Shaping an antibody against a Leptospira sulfur carrier protein

One phenylalanine, set on a strand near several leucines, is the only aromatic residue at this site on the molybdopterin synthase sulfur carrier subunit from Leptospira. The site also takes in two aspartates and a tail ending in paired glycines. Nothing here was measured: every structure and outcome comes from a structure prediction model.

The target sequence: MEVAVKTFGILKDHFQSDFVLNLESPVRVLDVVDEMRKKKPETSQILEVSLWAVQDKMVGADRIVVEGETVLILPPLSGG

The starting antibody Fv: VH: QVQLKESGPGLVAPSQSLSITCTVSGFSLTSYHVNWVRQPPGKGLEWLGMITRGGSTKYNSALKSRLSISKDNSKSQVFLKMNSLHTDDTARYYCARQDGTVLDYWGQGTTLTVSS VL: DIQMTQSPASLSASVGETVTITCRASGNTGIILAWYQQKQGKSPQLLVYYASFLLDGVPSRFSGSGSGTQYSLKINSLQPEDFGSYYCQHSWDLPLTFGGGTKLEIK

Numbering runs sequentially along each chain, rather than by an antibody scheme. Antibody residues are marked VH or VL, and unmarked residues belong to the target. Each variant is compared with the parent sequence, the best design up to that point.

What comes of changing VH tyrosine 32 to leucine and VL tryptophan 92 to tyrosine? The variant is about as likely to bind, by the model, and the parent sequence stays. VH Leu32 only grazes Ser78, where the tyrosine rested. VL Tyr92 keeps Lys6 and Leu72 but loses Phe8, while VL Ile32 picks up Leu74, perhaps offsetting the losses.

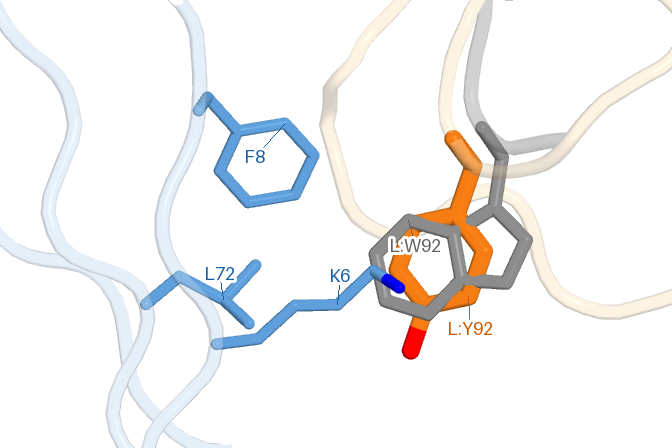
VL tryptophan 92 to tyrosine beside Lys6, Phe8 and Leu72, with the old side chain gray, the new one orange and target residues blue. These views use one predicted model apiece and draw its polar contacts as dashes; the text follows the consensus of the predictions, so the two can differ.

How about VH glycine 100 to leucine with VL tyrosine 49 to lysine? A weaker binder is expected, and the pair is dropped. VH Gly100 brushed Gly9 and VL Tyr49 lay against Leu77, but the model cannot place the variant reliably. A charged lysine may be a poor neighbor for Leu77, though either substitution could be responsible.

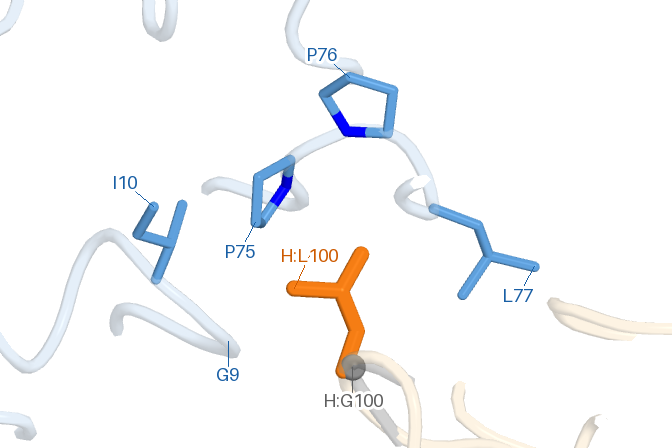
VH glycine 100 to leucine, laid onto the parent's pose near Gly9, Ile10, Pro75, Pro76 and Leu77.

Does VL isoleucine 31 to leucine make a difference? The expected binding strength is much the same, so isoleucine stays. With its branch farther from the backbone, leucine keeps Asp56 and Met58 but trades Ala53 and Leu74 for Lys57. VL Trp92 also slips off Phe8. This patch seems to accept either hydrophobic shape.

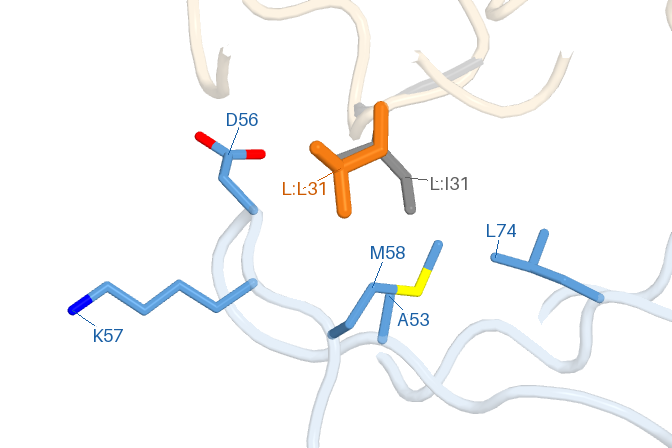
VL isoleucine 31 to leucine among Ala53, Asp56, Lys57, Met58 and Leu74.

What happens with VL glycine 30 to threonine, VL tyrosine 49 to valine and VL tyrosine 50 to tryptophan? By the model, this variant is less likely to bind, and none of the three is kept. VL Gly30 skimmed Asp56, VL Tyr49 covered Leu77, and VL Tyr50 met Leu74 while hydrogen bonding to the Pro75 backbone. No dependable pose emerges afterward. Losing both tyrosines plausibly disrupts the fit along the start of the tail.

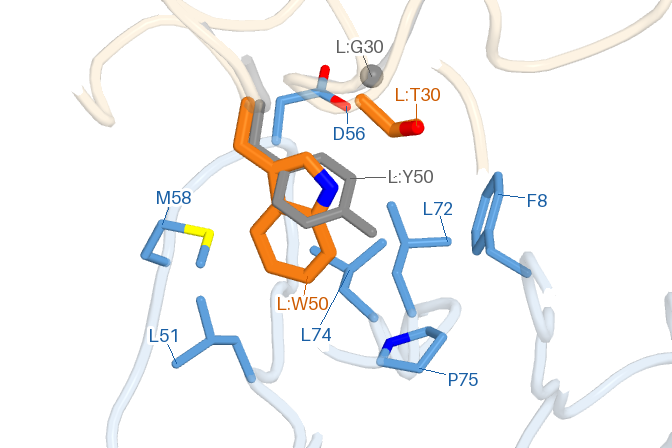
VL tyrosine 50 to tryptophan and VL glycine 30 to threonine, laid onto the parent's pose near Asp56, Met58, Leu74 and Pro75.

Where do VH tyrosine 32 to phenylalanine and VL serine 91 to glycine lead? They give what is expected to be a stronger binder, which becomes the parent sequence. VH Phe32 still leans on Ser78 without the hydroxyl. VL Gly91 lightly touches Phe8, whereas the serine had no lasting contact, and VH Arg97 gains a hydrogen bond to the Gly79 backbone. Trimming both side chains may let the target settle closer, but their shares cannot be separated.

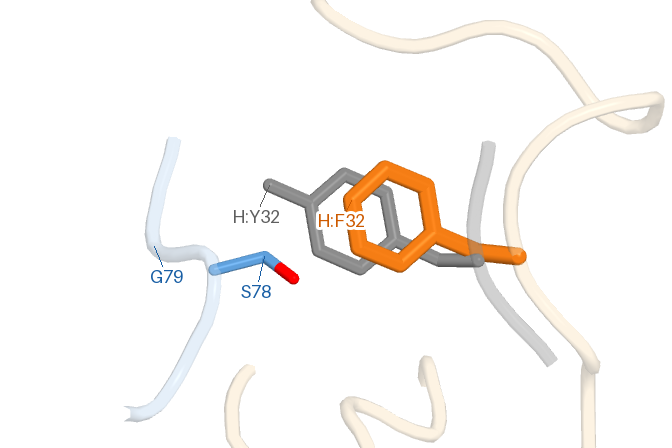
VH tyrosine 32 to phenylalanine beside Ser78 and Gly79.

And VH arginine 97 to threonine with VL phenylalanine 53 to tyrosine? The modelled likelihood of binding hardly moves, and neither is adopted. The short threonine gives up the bond to Gly79, while VH Tyr105 comes against Gly80, possibly compensating. VL Tyr53 covers Leu51 and Met58 just as phenylalanine did.

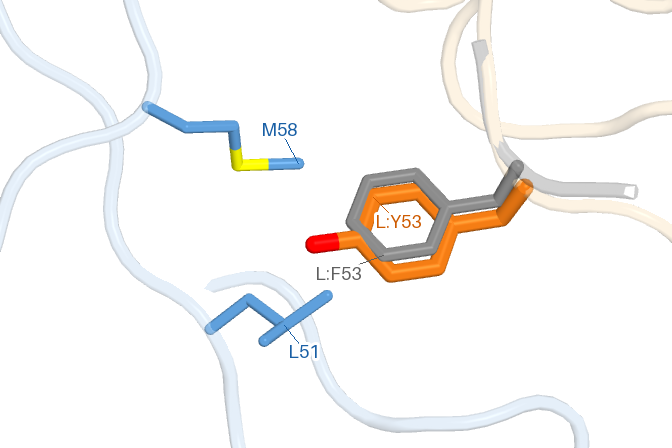
VL phenylalanine 53 to tyrosine next to Leu51 and Met58.

What does VL glycine 91 to arginine do? It makes the antibody far less likely to bind, by the model, so glycine remains. The faint contact with Phe8 gives way to an uncertain pose. This CDR-L3 position probably lacks room for a long, charged side chain, which could disturb the neighboring loops.

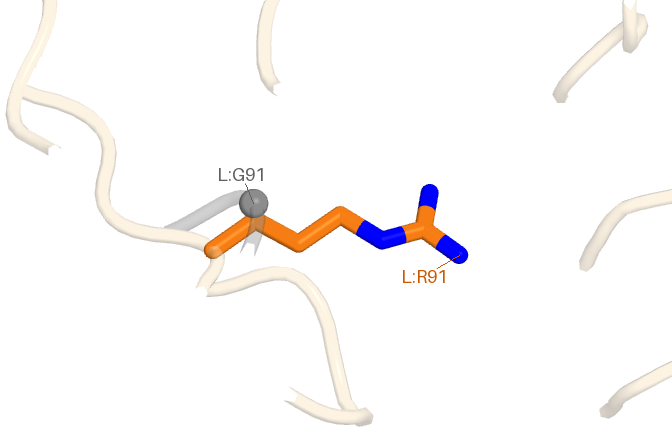
VL glycine 91 to arginine, with no target residue close enough to be drawn.

What follows from VL glycine 30 to alanine, VL isoleucine 32 to valine and VL phenylalanine 53 to tyrosine? Binding is expected to be about as strong as before, and the parent sequence stands. VL Ala30 grazes Leu72 as well as Asp56, VL Val32 still reaches Phe8, and VL Tyr53 again holds Leu51 and Met58. These conservative substitutions largely preserve the existing contacts.

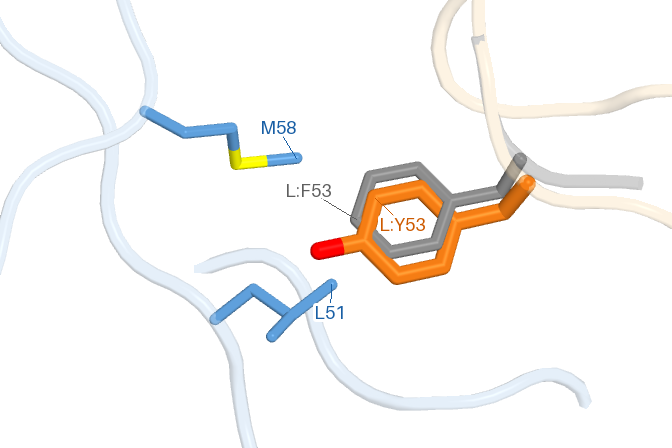
VL phenylalanine 53 to tyrosine, shown with Leu51 and Met58.

How does VH histidine 33 to aspartate fare? The variant is more likely to bind, by the model, and the aspartate is carried forward. Neither side chain makes a lasting contact with the target, so the contacts do not explain the gain. An indirect effect on loop shape or local charge is possible.

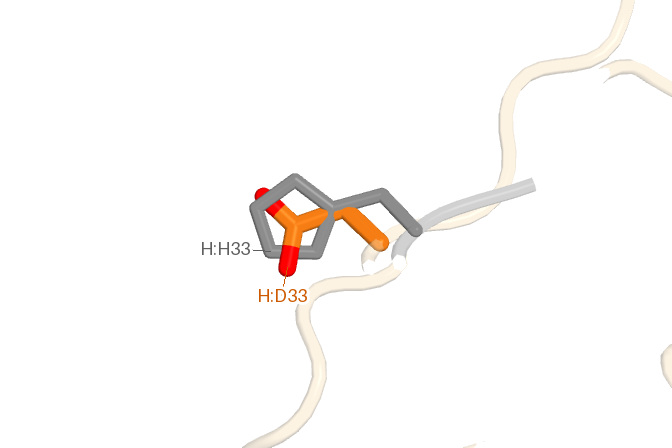
VH histidine 33 to aspartate, with no target residue near enough to be shown.

What of VH aspartate 99 to lysine together with VL glycine 30 to isoleucine? This pair is expected to make a much weaker binder and is set aside. VH Asp99 sat against Leu77 and Ser78, hydrogen bonding to Ser78 and to the backbone of both Ser78 and Gly79. The variant has no trustworthy pose. Lysine cannot accept hydrogen bonds as a carboxylate does, which may release the tail, though VL Ile30 could also crowd Asp56.

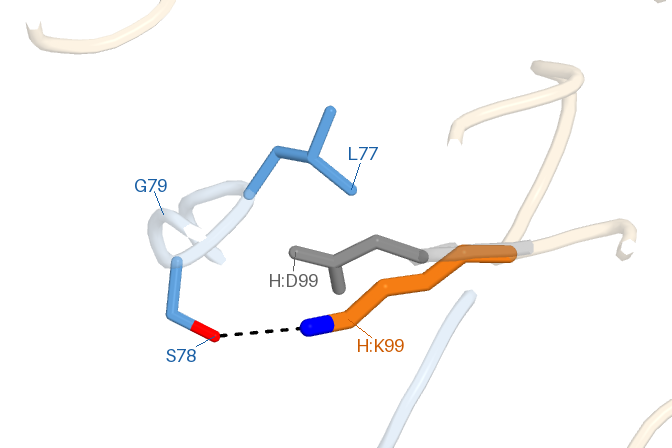
VH aspartate 99 to lysine alongside Leu77, Ser78 and Gly79.

What results from VH arginine 97 to serine and VL tyrosine 50 to glycine? Binding becomes far less likely, by the model, and both are discarded. VH Arg97 bonded to Gly79, while VL Tyr50 spanned Met58 and Leu74 and bonded to the Pro75 backbone. The model now finds no convincing placement. Since a variant with threonine at VH 97 held level, the missing tyrosine is the likelier cause.

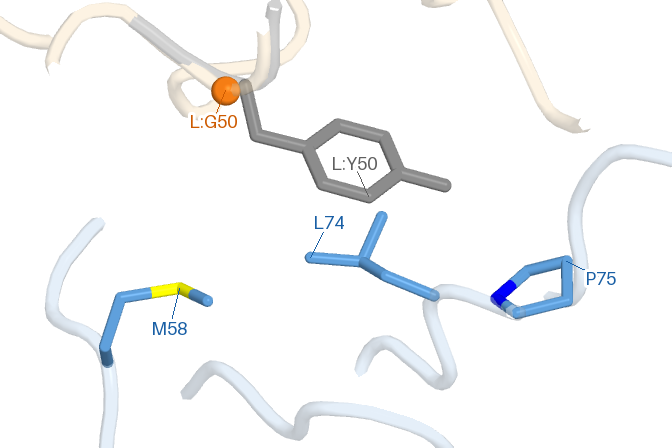
VL tyrosine 50 to glycine near Met58, Leu74 and Pro75.

What is the effect of VH glycine 100 to glutamine? A stronger binder is expected, and it takes over as the parent sequence. Where glycine only brushed Gly9, glutamine fits against Gly9, Ile10, Pro75 and Leu77 and hydrogen bonds to the backbone of Ile10 and Pro76. VH Arg53 also meets Ile10. The amide appears to bridge two stretches of target backbone, which the leucine tried earlier could not do with its nonpolar tip.

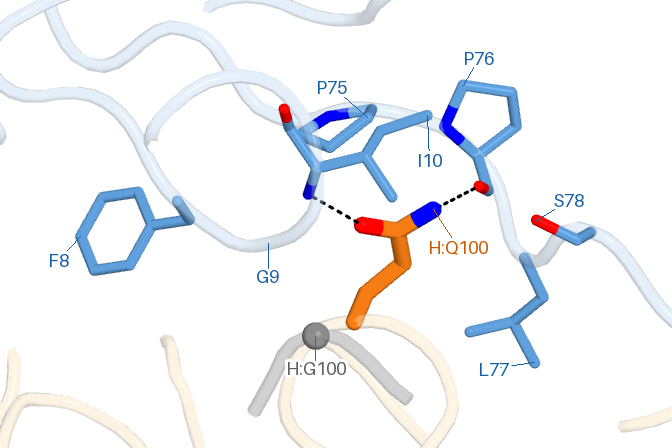
VH glycine 100 to glutamine amid Gly9, Ile10, Pro75, Pro76 and Leu77.

How does the model respond to VL phenylalanine 53 to tryptophan? It makes the variant less likely to bind, so phenylalanine is retained. Tryptophan touches the same Leu51 and Met58, while VH Arg53 shifts from Ile10 toward Asp13. Tyrosine was tolerated here, so the bulkier double ring may nudge the whole pose without finding a new partner.

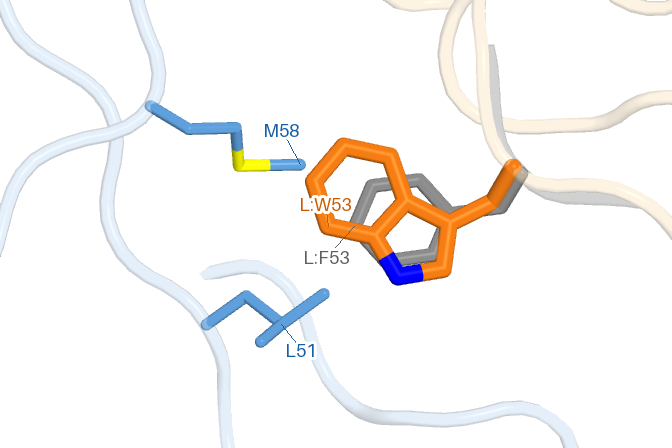
VL phenylalanine 53 to tryptophan against Leu51 and Met58.

Now, what about VH aspartate 99 to serine with VL glycine 91 to isoleucine? The variant is expected to be a far weaker binder and goes no further. VH Ser99 keeps a bond to the Ser78 backbone but loses the one to Gly79, along with the close fit to Leu77 and Ser78. VL Ile91 makes no stable contact. Elsewhere, VH Val2 leaves Gly80 and VH Arg53 leaves Ile10, although VH Arg97 bonds to Ser78, VL Asn28 bonds to Asp56 and VL Ile31 meets Ala53. A looser tail and crowding at VL 91 could both contribute.

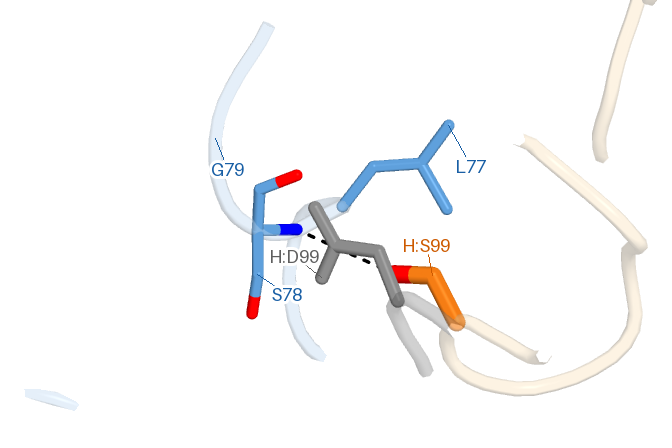
VH aspartate 99 to serine beside Leu77, Ser78 and Gly79.

Does VL glycine 30 to serine matter? By the model, the likelihood of binding is essentially unchanged, and glycine stays. Serine turns a glancing contact with Asp56 into a hydrogen bond, and VL Ile32 gains Leu74. The new bond may do little more than replace one that Asp56 would make with water.

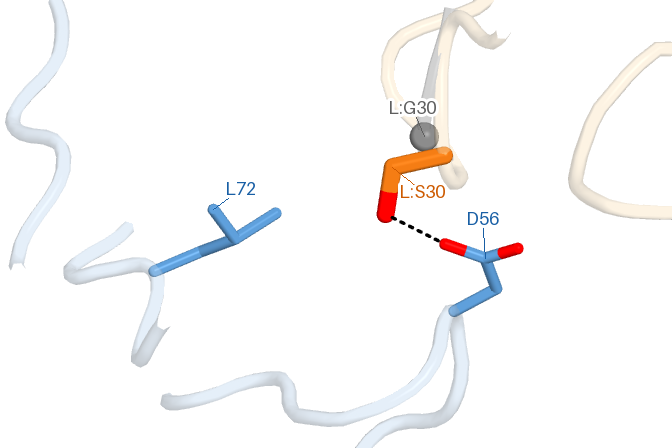
VL glycine 30 to serine near Asp56 and Leu72.

What do VL asparagine 28 to arginine, VL glycine 30 to serine and VL isoleucine 31 to valine do together? The result is expected to be a stronger binder, and all three enter the parent sequence. VL Arg28 forms a salt bridge with Asp56, which asparagine had only skimmed. VL Ser30 hydrogen bonds to that aspartate and VL Ser67 to its backbone. VL Val31 keeps Met58 but withdraws from Asp56 and Leu74, and VL Ile32 reaches Leu74. Polar partners now surround the acid, a plausible reason for the gain, but serine alone was neutral and the other two are not tested separately.

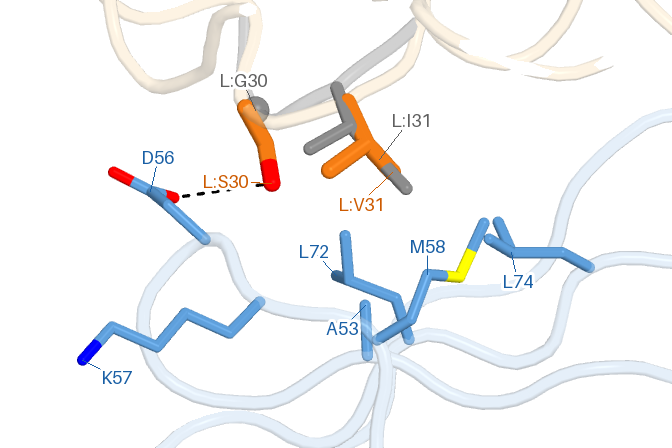
VL isoleucine 31 to valine and VL glycine 30 to serine around Asp56, Met58 and Leu74.

What comes of VH threonine 101 to isoleucine? This variant is less likely to bind, by the model, and threonine is kept. Both side chains lie against Phe8, so the contacts offer no clear reason. The threonine's smaller size or its hydroxyl may suit CDR-H3 better.

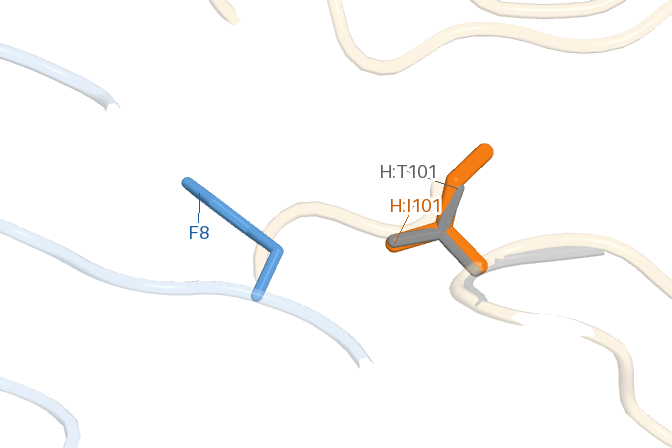
VH threonine 101 to isoleucine next to Phe8.

The best design overall is the one that adds VL Arg28, VL Ser30 and VL Val31 to the earlier VH Phe32, VH Asp33, VH Gln100 and VL Gly91. It has a confidently predicted interface and is expected to be a much stronger binder than the starting antibody.

Its sequence: VH: QVQLKESGPGLVAPSQSLSITCTVSGFSLTSFDVNWVRQPPGKGLEWLGMITRGGSTKYNSALKSRLSISKDNSKSQVFLKMNSLHTDDTARYYCARQDQTVLDYWGQGTTLTVSS VL: DIQMTQSPASLSASVGETVTITCRASGRTSVILAWYQQKQGKSPQLLVYYASFLLDGVPSRFSGSGSGTQYSLKINSLQPEDFGSYYCQHGWDLPLTFGGGTKLEIK

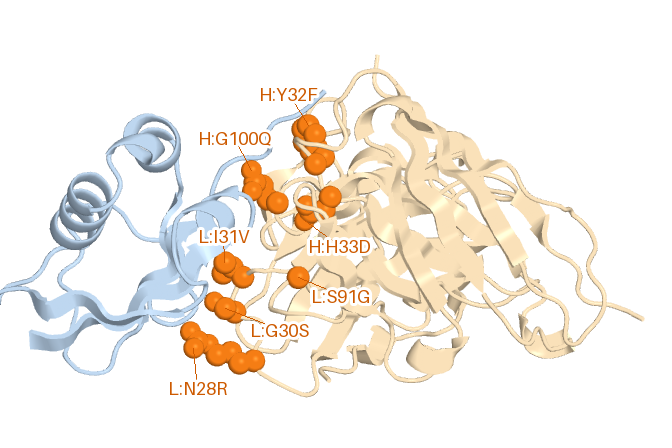
The whole final complex, with the target pale blue, the antibody pale orange and side chains that differ from the start as orange spheres.

So what does this target want from a binder? The predictions favor polar side chains that engage the backbone of its tail: aspartate at VH 99 for Ser78 and Gly79, glutamine at VH 100 linking Pro76 with Ile10, and tyrosine at VL 50 for Pro75. Its acids are met by arginines, with VH Arg53 at Asp13 and VL Arg28, joined by VL Ser30, at Asp56.

The hydrophobic face is best served, in the model, by a close fit. VL Tyr49 and VH Val102 cover Leu77, and phenylalanine or tyrosine at VL 53 covers Leu51 and Met58. VH Thr101, VL Ile32 and VL Trp92 surround Phe8. Away from direct contact, the predictions also favor aspartate at VH 33.

They weigh against bulk at VL 91, tryptophan at VL 53 and isoleucine at VH 101. Replacing VH Asp99, VL Tyr49 or VL Tyr50 also looks unfavorable, although each was only changed alongside other substitutions.